# Nanobody substitutions at a phosphatase surface

The target is a protein-tyrosine-phosphatase from Actinomycetota.

Target sequence: MPISVLFVCMGNHCRSPAAQAVAQHEAAKQGFHHVVFDSAGTTGHHRGDHPHPLAAAEGARRGYRVNHIGRLIHPDDFARFDLIVAMDSYNIDDLRRLGGSIDQRGGFYRTVEPEQLQLLRRWDPYGMPGDEEIADPWGKGPAAYREMFDVIERCIPPMVEHLAWLMSETV

Starting nanobody, numbered sequentially like the target: QLQLVESGGGLVQAGGSMRLSCAASGSILVSKMGWHRQAPGKQRELVAAIFASYAYYDDSVKGRFTISRDNTKNTVYLQMNSLKVEDTAVYYCAREDILEDPGYYWGQGTQVTVSS

In silico complex, binder last:
Amino acid sequence: MPISVLFVCMGNHCRSPAAQAVAQHEAAKQGFHHVVFDSAGTTGHHRGDHPHPLAAAEGARRGYRVNHIGRLIHPDDFARFDLIVAMDSYNIDDLRRLGGSIDQRGGFYRTVEPEQLQLLRRWDPYGMPGDEEIADPWGKGPAAYREMFDVIERCIPPMVEHLAWLMSETV
Amino acid sequence: QLQLVESGGGLVQAGGSMRLSCAASGSILVSKMGWHRQAPGKQRELVAAIFASYAYYDDSVKGRFTISRDNTKNTVYLQMNSLKVEDTAVYYCAREDILEDPGYYWGQGTQVTVSS
């Protein structure tokens, strides 16, 4: 019974596809196989698009295959994924609003559980409350994409190790 | 409630060494632990942090300071070597829990004074 993790940013074009690629690579490297990763956007602006060329290029330079095709988050994602990992506070706010409005068929509103929804940078050892966001690199050139990957690479290995520990306790 | 208790601070001559300890009242196994410092008139800054097997250091202390942890004692250490007068500060232990009972916690701090 694998733990399922969804990475989310606004467009599913830069940050969340990069995080997904790094996480898939890192989990394989650590031998942690009881996990599945996906990513999505809070908007549909890049639905059907390949990742941003600069994200793909920097990922490739580091040995990652950043190839997820952009998609909009779906109402079922809040039920399908054990953990939803956002890049910034705007993503968190959007996810809370979307999660709260999704279950209208039964007349119920469901809130996203606090432990289900987290910022990726909470796993950054250098992160602090108030400084746990990953900046959107869009429109800022190759240096911003290098910085994005540097932060993601600090976050993902501790996150994968944490998840592996949790799965060993529940199995 | 979760407590963090720093110890090991004091007065030391420049070039000397000192080891700080931070004892937690509960398990630190899956916690992000760190050391921050605040010099008089300055903002609190991260010095070193450890989560799982991964440690990070501020550039000003790389090669001189080492963070480590003992999960059986729920204790985090900061070994400080080649101390400089500018390392003088109150050193605070910090803990962040991310998934189970999320929160962020500070110790009361321990003074480190480096004399020339």

All structures and effects on binding here are a prediction model's estimates, presumably reasonable but not measured.

## Step 1: positions 57 and 96

The pair p.Tyr57Met + p.Glu96His scores about level with the starting design and is not kept. In the binder's CDR3, His96 replaces a salt bridge to target Arg122 with a hydrogen bond and removes a negative charge beside target Glu132. Binder position 57 loses its backbone hydrogen bond to target Tyr126. Gains and losses may cancel.

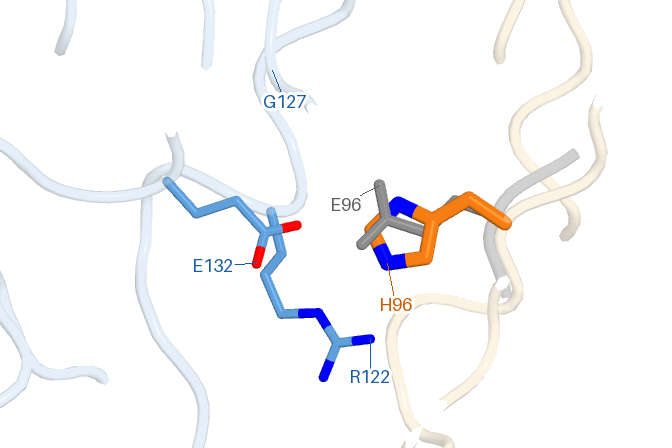
The substitution p.Glu96His, with the old side chain gray, the new one orange, and target Arg122, Gly127 and Glu132 blue. Each close-up shows one of several predicted models, with close polar atoms joined by dashes; the text follows the consensus of the predictions, so the two can differ.

## Step 2: positions 54 and 56

Together, p.Tyr54Arg + p.Tyr56Phe are predicted to weaken binding. In CDR2, Arg54 trades a hydrogen bond to target Gln30 for salt bridges to Glu26 and Glu161. Binder Phe56, lacking the hydroxyl, still rests on target Pro125 but loses Tyr126 and Arg154. Surface salt bridges compete with water and may not repay these losses.

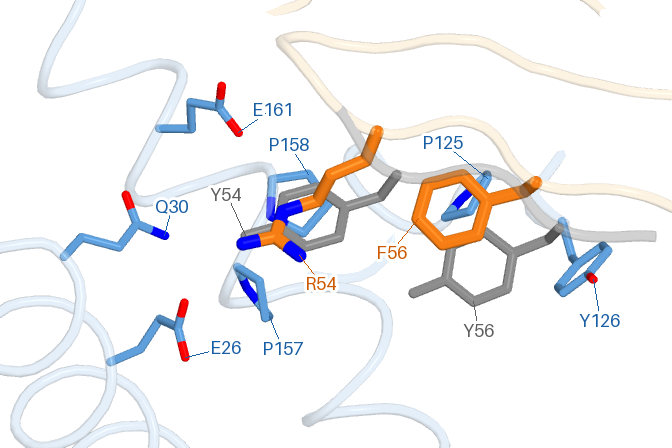
The substitutions p.Tyr54Arg + p.Tyr56Phe with target Glu26, Gln30, Pro125, Tyr126 and Glu161.

## Step 3: positions 56 and 100

With p.Tyr56Pro + p.Glu100Phe, the nanobody scores below the starting design. Its Pro56 touches target Pro125 and Tyr126 but not Arg154, while its Phe100 meets target Leu166, as glutamate did. Elsewhere, binder Lys32 loses its links to target Arg122 and Glu132. Proline may strain the CDR2 backbone, though neither substitution is tested alone.

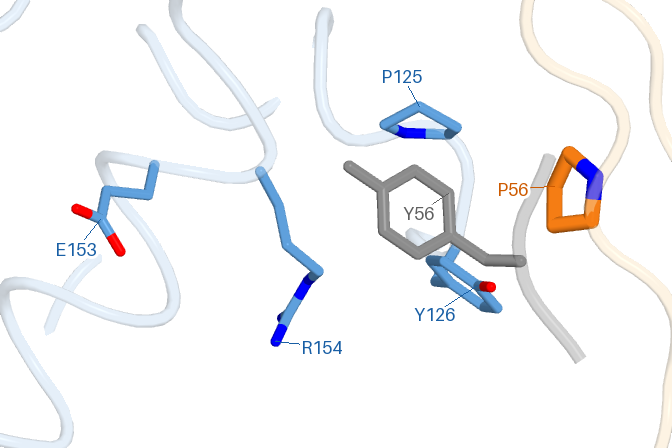
The substitution p.Tyr56Pro beside target Pro125, Tyr126 and Arg154.

## Step 4: positions 32, 53 and 104

The combination p.Lys32Ile + p.Ser53Asp + p.Tyr104Phe is far less likely to bind, by the model, which cannot place it reliably. In CDR1, isoleucine cannot reproduce Lys32's hydrogen bonds to the target backbone at Arg122 and Asp124, or its salt bridge to Glu132. Binder Asp53 puts an acid where serine bonded to target Glu161, and Phe104 drops the hydroxyl from a ring lying against target Pro129. Either charge change could be costly.

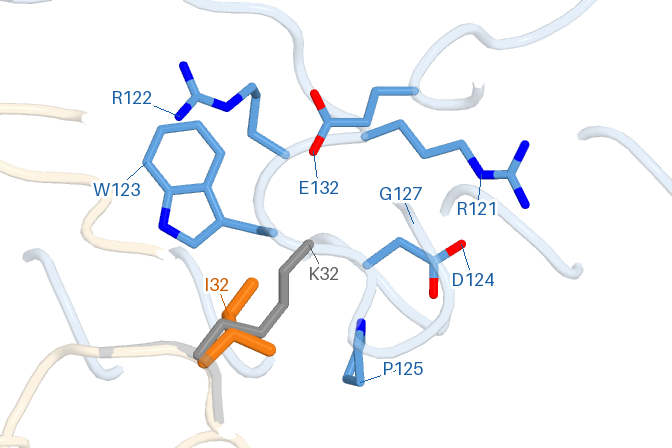
The substitution p.Lys32Ile, overlaid on the earlier pose, with target Arg122, Asp124 and Glu132.

## Step 5: positions 30, 52 and 104

Introducing p.Val30Gln + p.Ala52Tyr + p.Tyr104Asp is predicted to destabilize the complex severely. Three binder packing sites change: Val30 against target His162 and Trp165, Ala52 against target Glu161, and Tyr104 against target Pro129. Added bulk at 52 and lost nonpolar surface may both matter, but no dependable arrangement emerges to show which.

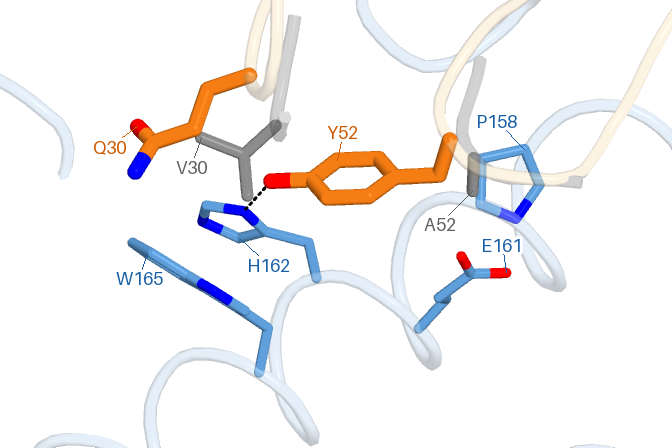
The substitutions p.Val30Gln + p.Ala52Tyr near target Glu161, His162 and Trp165.

## Step 6: positions 52, 53 and 96

The variant p.Ala52Lys + p.Ser53Lys + p.Glu96His scores far below the starting design, and its placement is uncertain. Binder Ala52 and Ser53 both contact target Glu161, so lysines look complementary, yet they may be too long to fit against that helix. Binder His96, which replaces the salt-bridge partner of target Arg122, is tolerated in step 1, so suspicion falls mainly on the lysines.

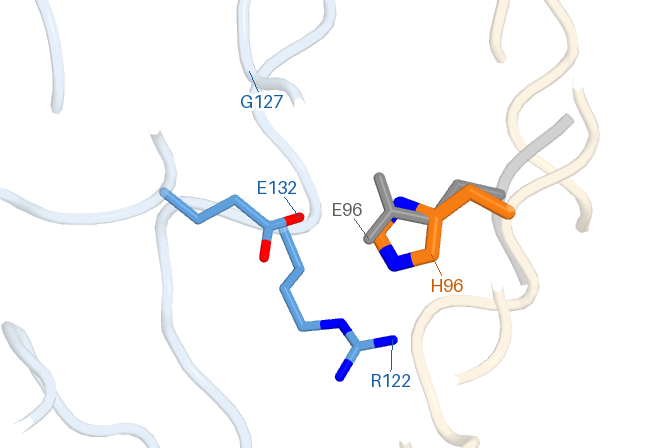
The substitution p.Glu96His with target Arg122, Gly127 and Glu132.

## Step 7: positions 57 and 103

Making p.Tyr57Trp + p.Gly103Tyr leaves predicted binding essentially unchanged, and neither is retained. Binder Trp57 preserves the hydrogen bond to target Tyr126, which uses the binder's backbone. In CDR3, Tyr103 leans on target Arg122, which glycine only grazed, but binder Lys32 loses its salt bridge to target Glu132. Extra contact need not bring a net gain.

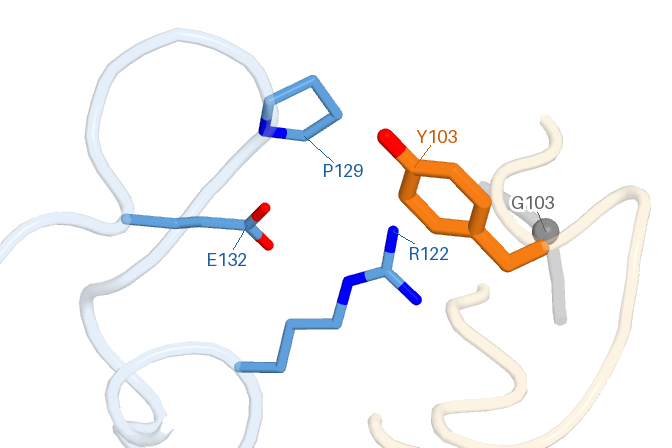
The substitution p.Gly103Tyr beside target Arg122, Pro129 and Glu132.

## Step 8: position 32

On its own, p.Lys32Leu is predicted to weaken binding drastically, leaving no trustworthy model of the complex. Leucine offers hydrocarbon but no amino group to bond with the backbone of target Arg122 and Asp124 or pair with Glu132. This isolated change suggests that the lysine's charged tip anchors the binder, and its loss could be enough to explain step 4.

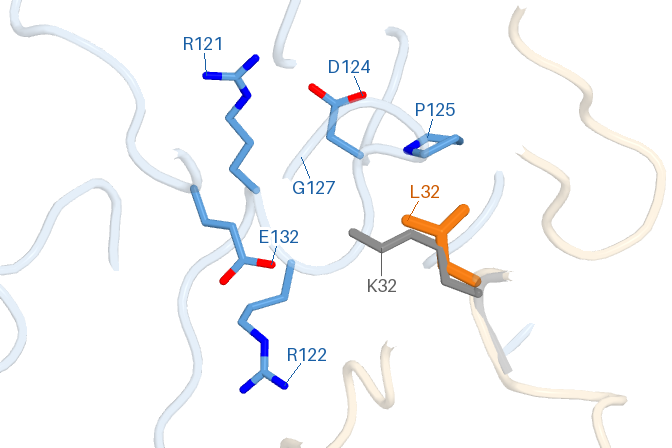
The substitution p.Lys32Leu, overlaid on the earlier pose, with target Arg122, Asp124 and Glu132.

## Step 9: positions 52, 58 and 98

By the model, p.Ala52Tyr + p.Asp58Lys + p.Ile98Ser makes the nanobody less likely to bind. Its Tyr52 adds a hydrogen bond to target His162, and position 58 stays at the fringe of the interface. Binder Ser98 makes a backbone hydrogen bond to target Arg122 but gives up isoleucine's packing against Gln118, Arg122 and Trp123. That lost nonpolar cover is one plausible cost.

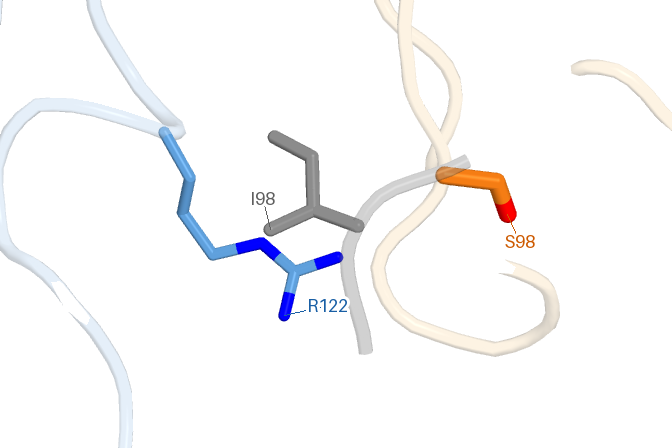
The substitution p.Ile98Ser near target Arg122, with the earlier binder overlaid on the variant's pose.

## Step 10: position 102

The single substitution p.Pro102Asp scores far below the starting design, with no reliable docking position. Binder Pro102 only brushes target Gln118 and Arg122, so direct contacts do not explain the result. Proline's rigidity may help shape CDR3.

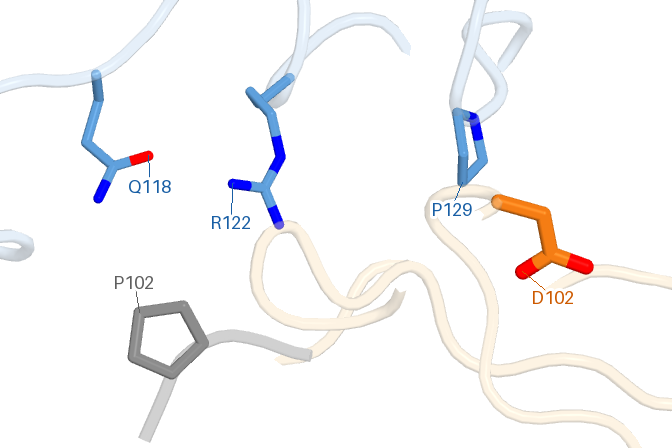
The substitution p.Pro102Asp, overlaid on the earlier pose, with target Gln118, Arg122 and Pro129.

## Step 11: positions 51 and 96

The pair p.Phe51Val + p.Glu96Tyr is predicted to stabilize the complex greatly, giving a new best design so far. In CDR2, the smaller Val51 keeps target Trp123 and Pro158 and exchanges His162 for Pro125. Binder Tyr96 gives up the salt bridge to target Arg122, but hydrogen-bonds to both Arg122 and Glu132 and lies against Pro129.

A neutral, polar ring plausibly suits this mixed-charge site better than an acid, which attracts one partner and repels the other. Valine may also allow a closer fit, and the two contributions cannot be separated. Binder Lys32 loses its links to target Arg122 and Glu132, so those particular bonds appear dispensable.

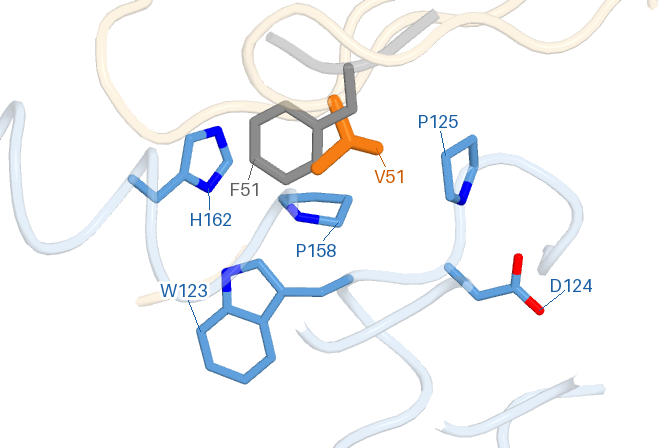
The substitution p.Phe51Val among target Trp123, Pro125, Pro158 and His162.

## Step 12: position 54

Adding p.Tyr54His scores about the same as the best design so far, which stays in place. Like tyrosine, binder His54 rests on target Pro157 and Pro158, and it adds a hydrogen bond to Glu161. Binder Tyr96 loses touch with target Pro129. Either flat ring seems adequate for covering the proline pair.

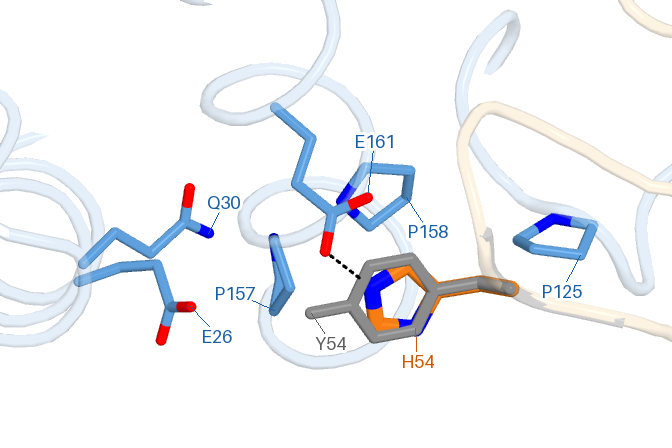
The substitution p.Tyr54His with target Pro157, Pro158 and Glu161.

## Step 13: positions 29, 98 and 104

Combining p.Leu29Trp + p.Ile98Tyr + p.Tyr104Asp is predicted to destabilize the complex. The binder shifts, with Trp29 keeping target Trp165 and exchanging Glu169 for Leu166. Binder Tyr98 leaves target Trp123 for Gly127 and Glu132, and neighboring Leu99 also loses that tryptophan. Binder Asp104 forfeits the ring's packing against target Met128 and Pro129. Uncovering these nonpolar patches may outweigh the new contacts.

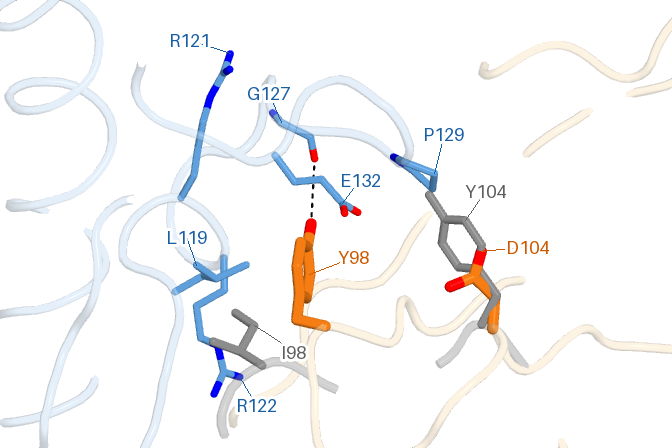
The substitutions p.Ile98Tyr + p.Tyr104Asp near target Arg122, Gly127, Pro129 and Glu132, with the earlier binder overlaid on the variant's pose.

## Step 14: positions 32 and 96

With p.Lys32Ile + p.Tyr96Phe, binding becomes far less likely, by the model, and no convincing complex forms. The binder loses the amino group that bonded to the target backbone at Asp124 and Gly127, along with the hydroxyl available to target Arg122 and Glu132. Given step 8, losing lysine may suffice, so the hydroxyl's own value remains unresolved.

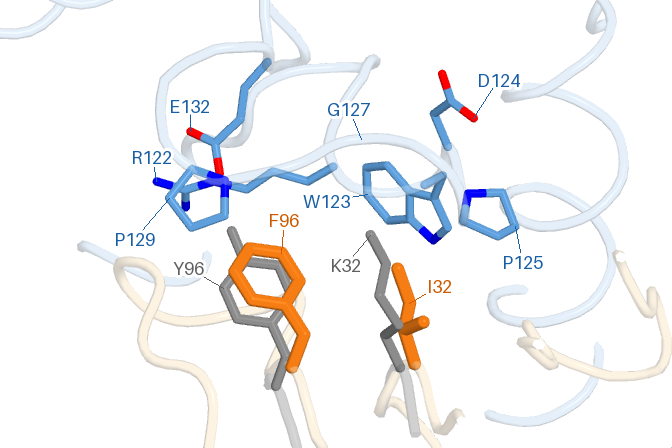
The substitutions p.Lys32Ile + p.Tyr96Phe with target Arg122, Asp124, Gly127 and Glu132.

## Step 15: position 97

The substitution p.Asp97Glu is predicted to strengthen binding and is carried forward. Binder Asp97 made a backbone hydrogen bond to target Arg122, whereas the longer Glu97 only skims target Pro129. Binder Val30 now bonds to that arginine through its backbone, and binder Tyr96 and Ile98 gain packing against target Met128 and Pro129, respectively. However, CDR3 loses contacts with target Trp123 and a hydrogen bond to Glu132. Glu97's own contacts do not explain the gain, which may come from loop rearrangement.

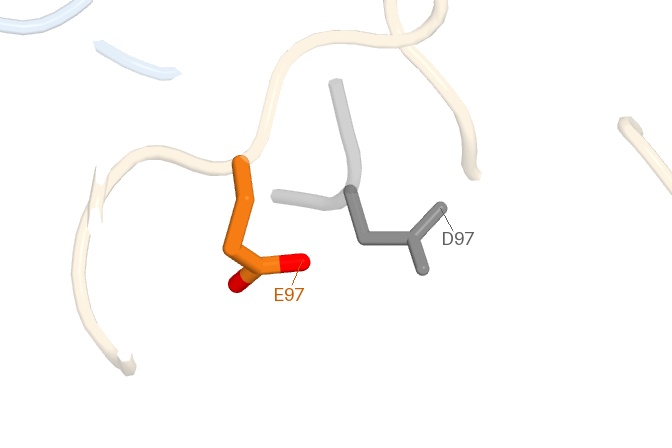
The substitution p.Asp97Glu, with the earlier binder overlaid on the variant's pose and no target residue near enough to draw.

## Step 16: positions 52 and 100

The variant p.Ala52Glu + p.Glu100Lys scores far below the best design so far. Binder Ala52 nestled against target Pro158, Glu161 and Trp165; glutamate brings bulk and a like charge beside Glu161. Binder Lys100 loses a salt bridge to target Arg96, although repulsion from target Glu115 also disappears. The binder shifts, and both substitutions may contribute.

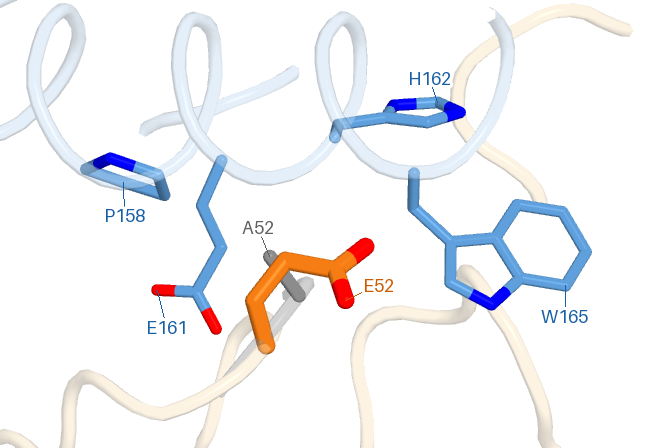
The substitution p.Ala52Glu among target Pro158, Glu161, His162 and Trp165.

## Step 17: position 54

Alone, p.Tyr54Val is predicted to weaken binding. Binder Val54 keeps target Pro158 and picks up Pro125, but no longer reaches Pro157 or Glu161. Set beside the tolerated histidine, this suggests that a ring covers this helix surface better than a short, branched side chain.

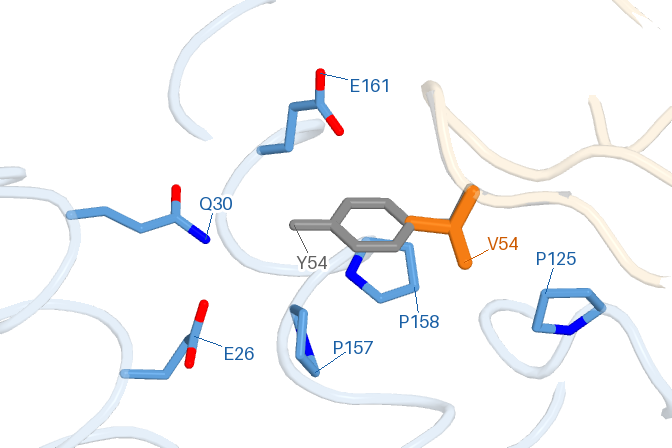
The substitution p.Tyr54Val with target Pro125, Pro157, Pro158 and Glu161.

## Step 18: positions 30, 56 and 101

Together, p.Val30Asp + p.Tyr56Val + p.Asp101Glu score above the best design so far and are kept. Binder Asp30 hydrogen-bonds to target His162, replacing valine's packing against His162 and Leu166 and its backbone bond to Arg122. Binder Val56 still covers target Pro125 and Tyr126, while Glu101 in CDR3 scarcely reaches target Glu115. The nanobody shifts, restoring its Tyr57 backbone bond to target Tyr126 and bringing framework Asn71 against target Trp165. The benefit may lie in this overall fit, and no single substitution can be credited.

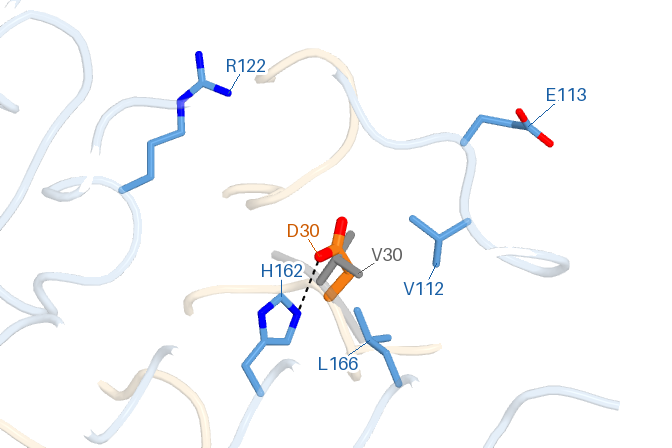
The substitution p.Val30Asp near target Arg122, His162 and Leu166.

## The resulting design and its lessons

The best design overall carries p.Val30Asp + p.Phe51Val + p.Tyr56Val + p.Glu96Tyr + p.Asp97Glu + p.Asp101Glu. It scores far above the start, with a confidently predicted interface.

Final sequence: QLQLVESGGGLVQAGGSMRLSCAASGSILDSKMGWHRQAPGKQRELVAAIVASYAVYDDSVKGRFTISRDNTKNTVYLQMNSLKVEDTAVYYCARYEILEEPGYYWGQGTQVTVSS

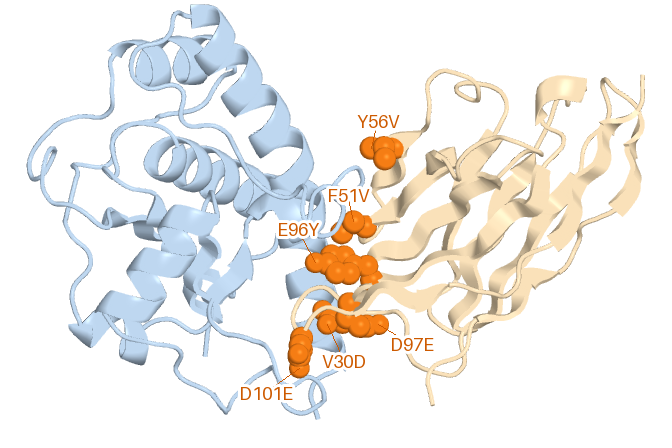
The whole final complex, with the target pale blue, the binder pale orange and side chains that differ from the start as orange spheres.

The predictions favor a binder with Lys32 donating hydrogen bonds to the target's loop backbone at Asp124 and Gly127. They favor, as a pair, compact Val51 against target Trp123, Pro125 and Pro158, and polar, aromatic Tyr96 between target Arg122 and Glu132. Along the target helix from Pro157 to Trp165, they prefer a small binder residue at 52, a small hydrogen-bonding one at 53 and a ring at 54.

In CDR3, the favored design places hydrophobic Ile98 and Leu99 against target Trp123 and His162, and Tyr104 against target Met128 and Pro129. Binder Glu97 and Pro102 seem to help indirectly, while Asp30, Val56 and Glu101 are supported only as a group.

The clearest things to avoid in the binder are an aliphatic replacement for Lys32, aspartate at 102 and valine at 54. On the less direct evidence of combined substitutions, the predictions also discourage bulk or charge at 52, charge at 53, and stripping nonpolar contact from 98 or 104.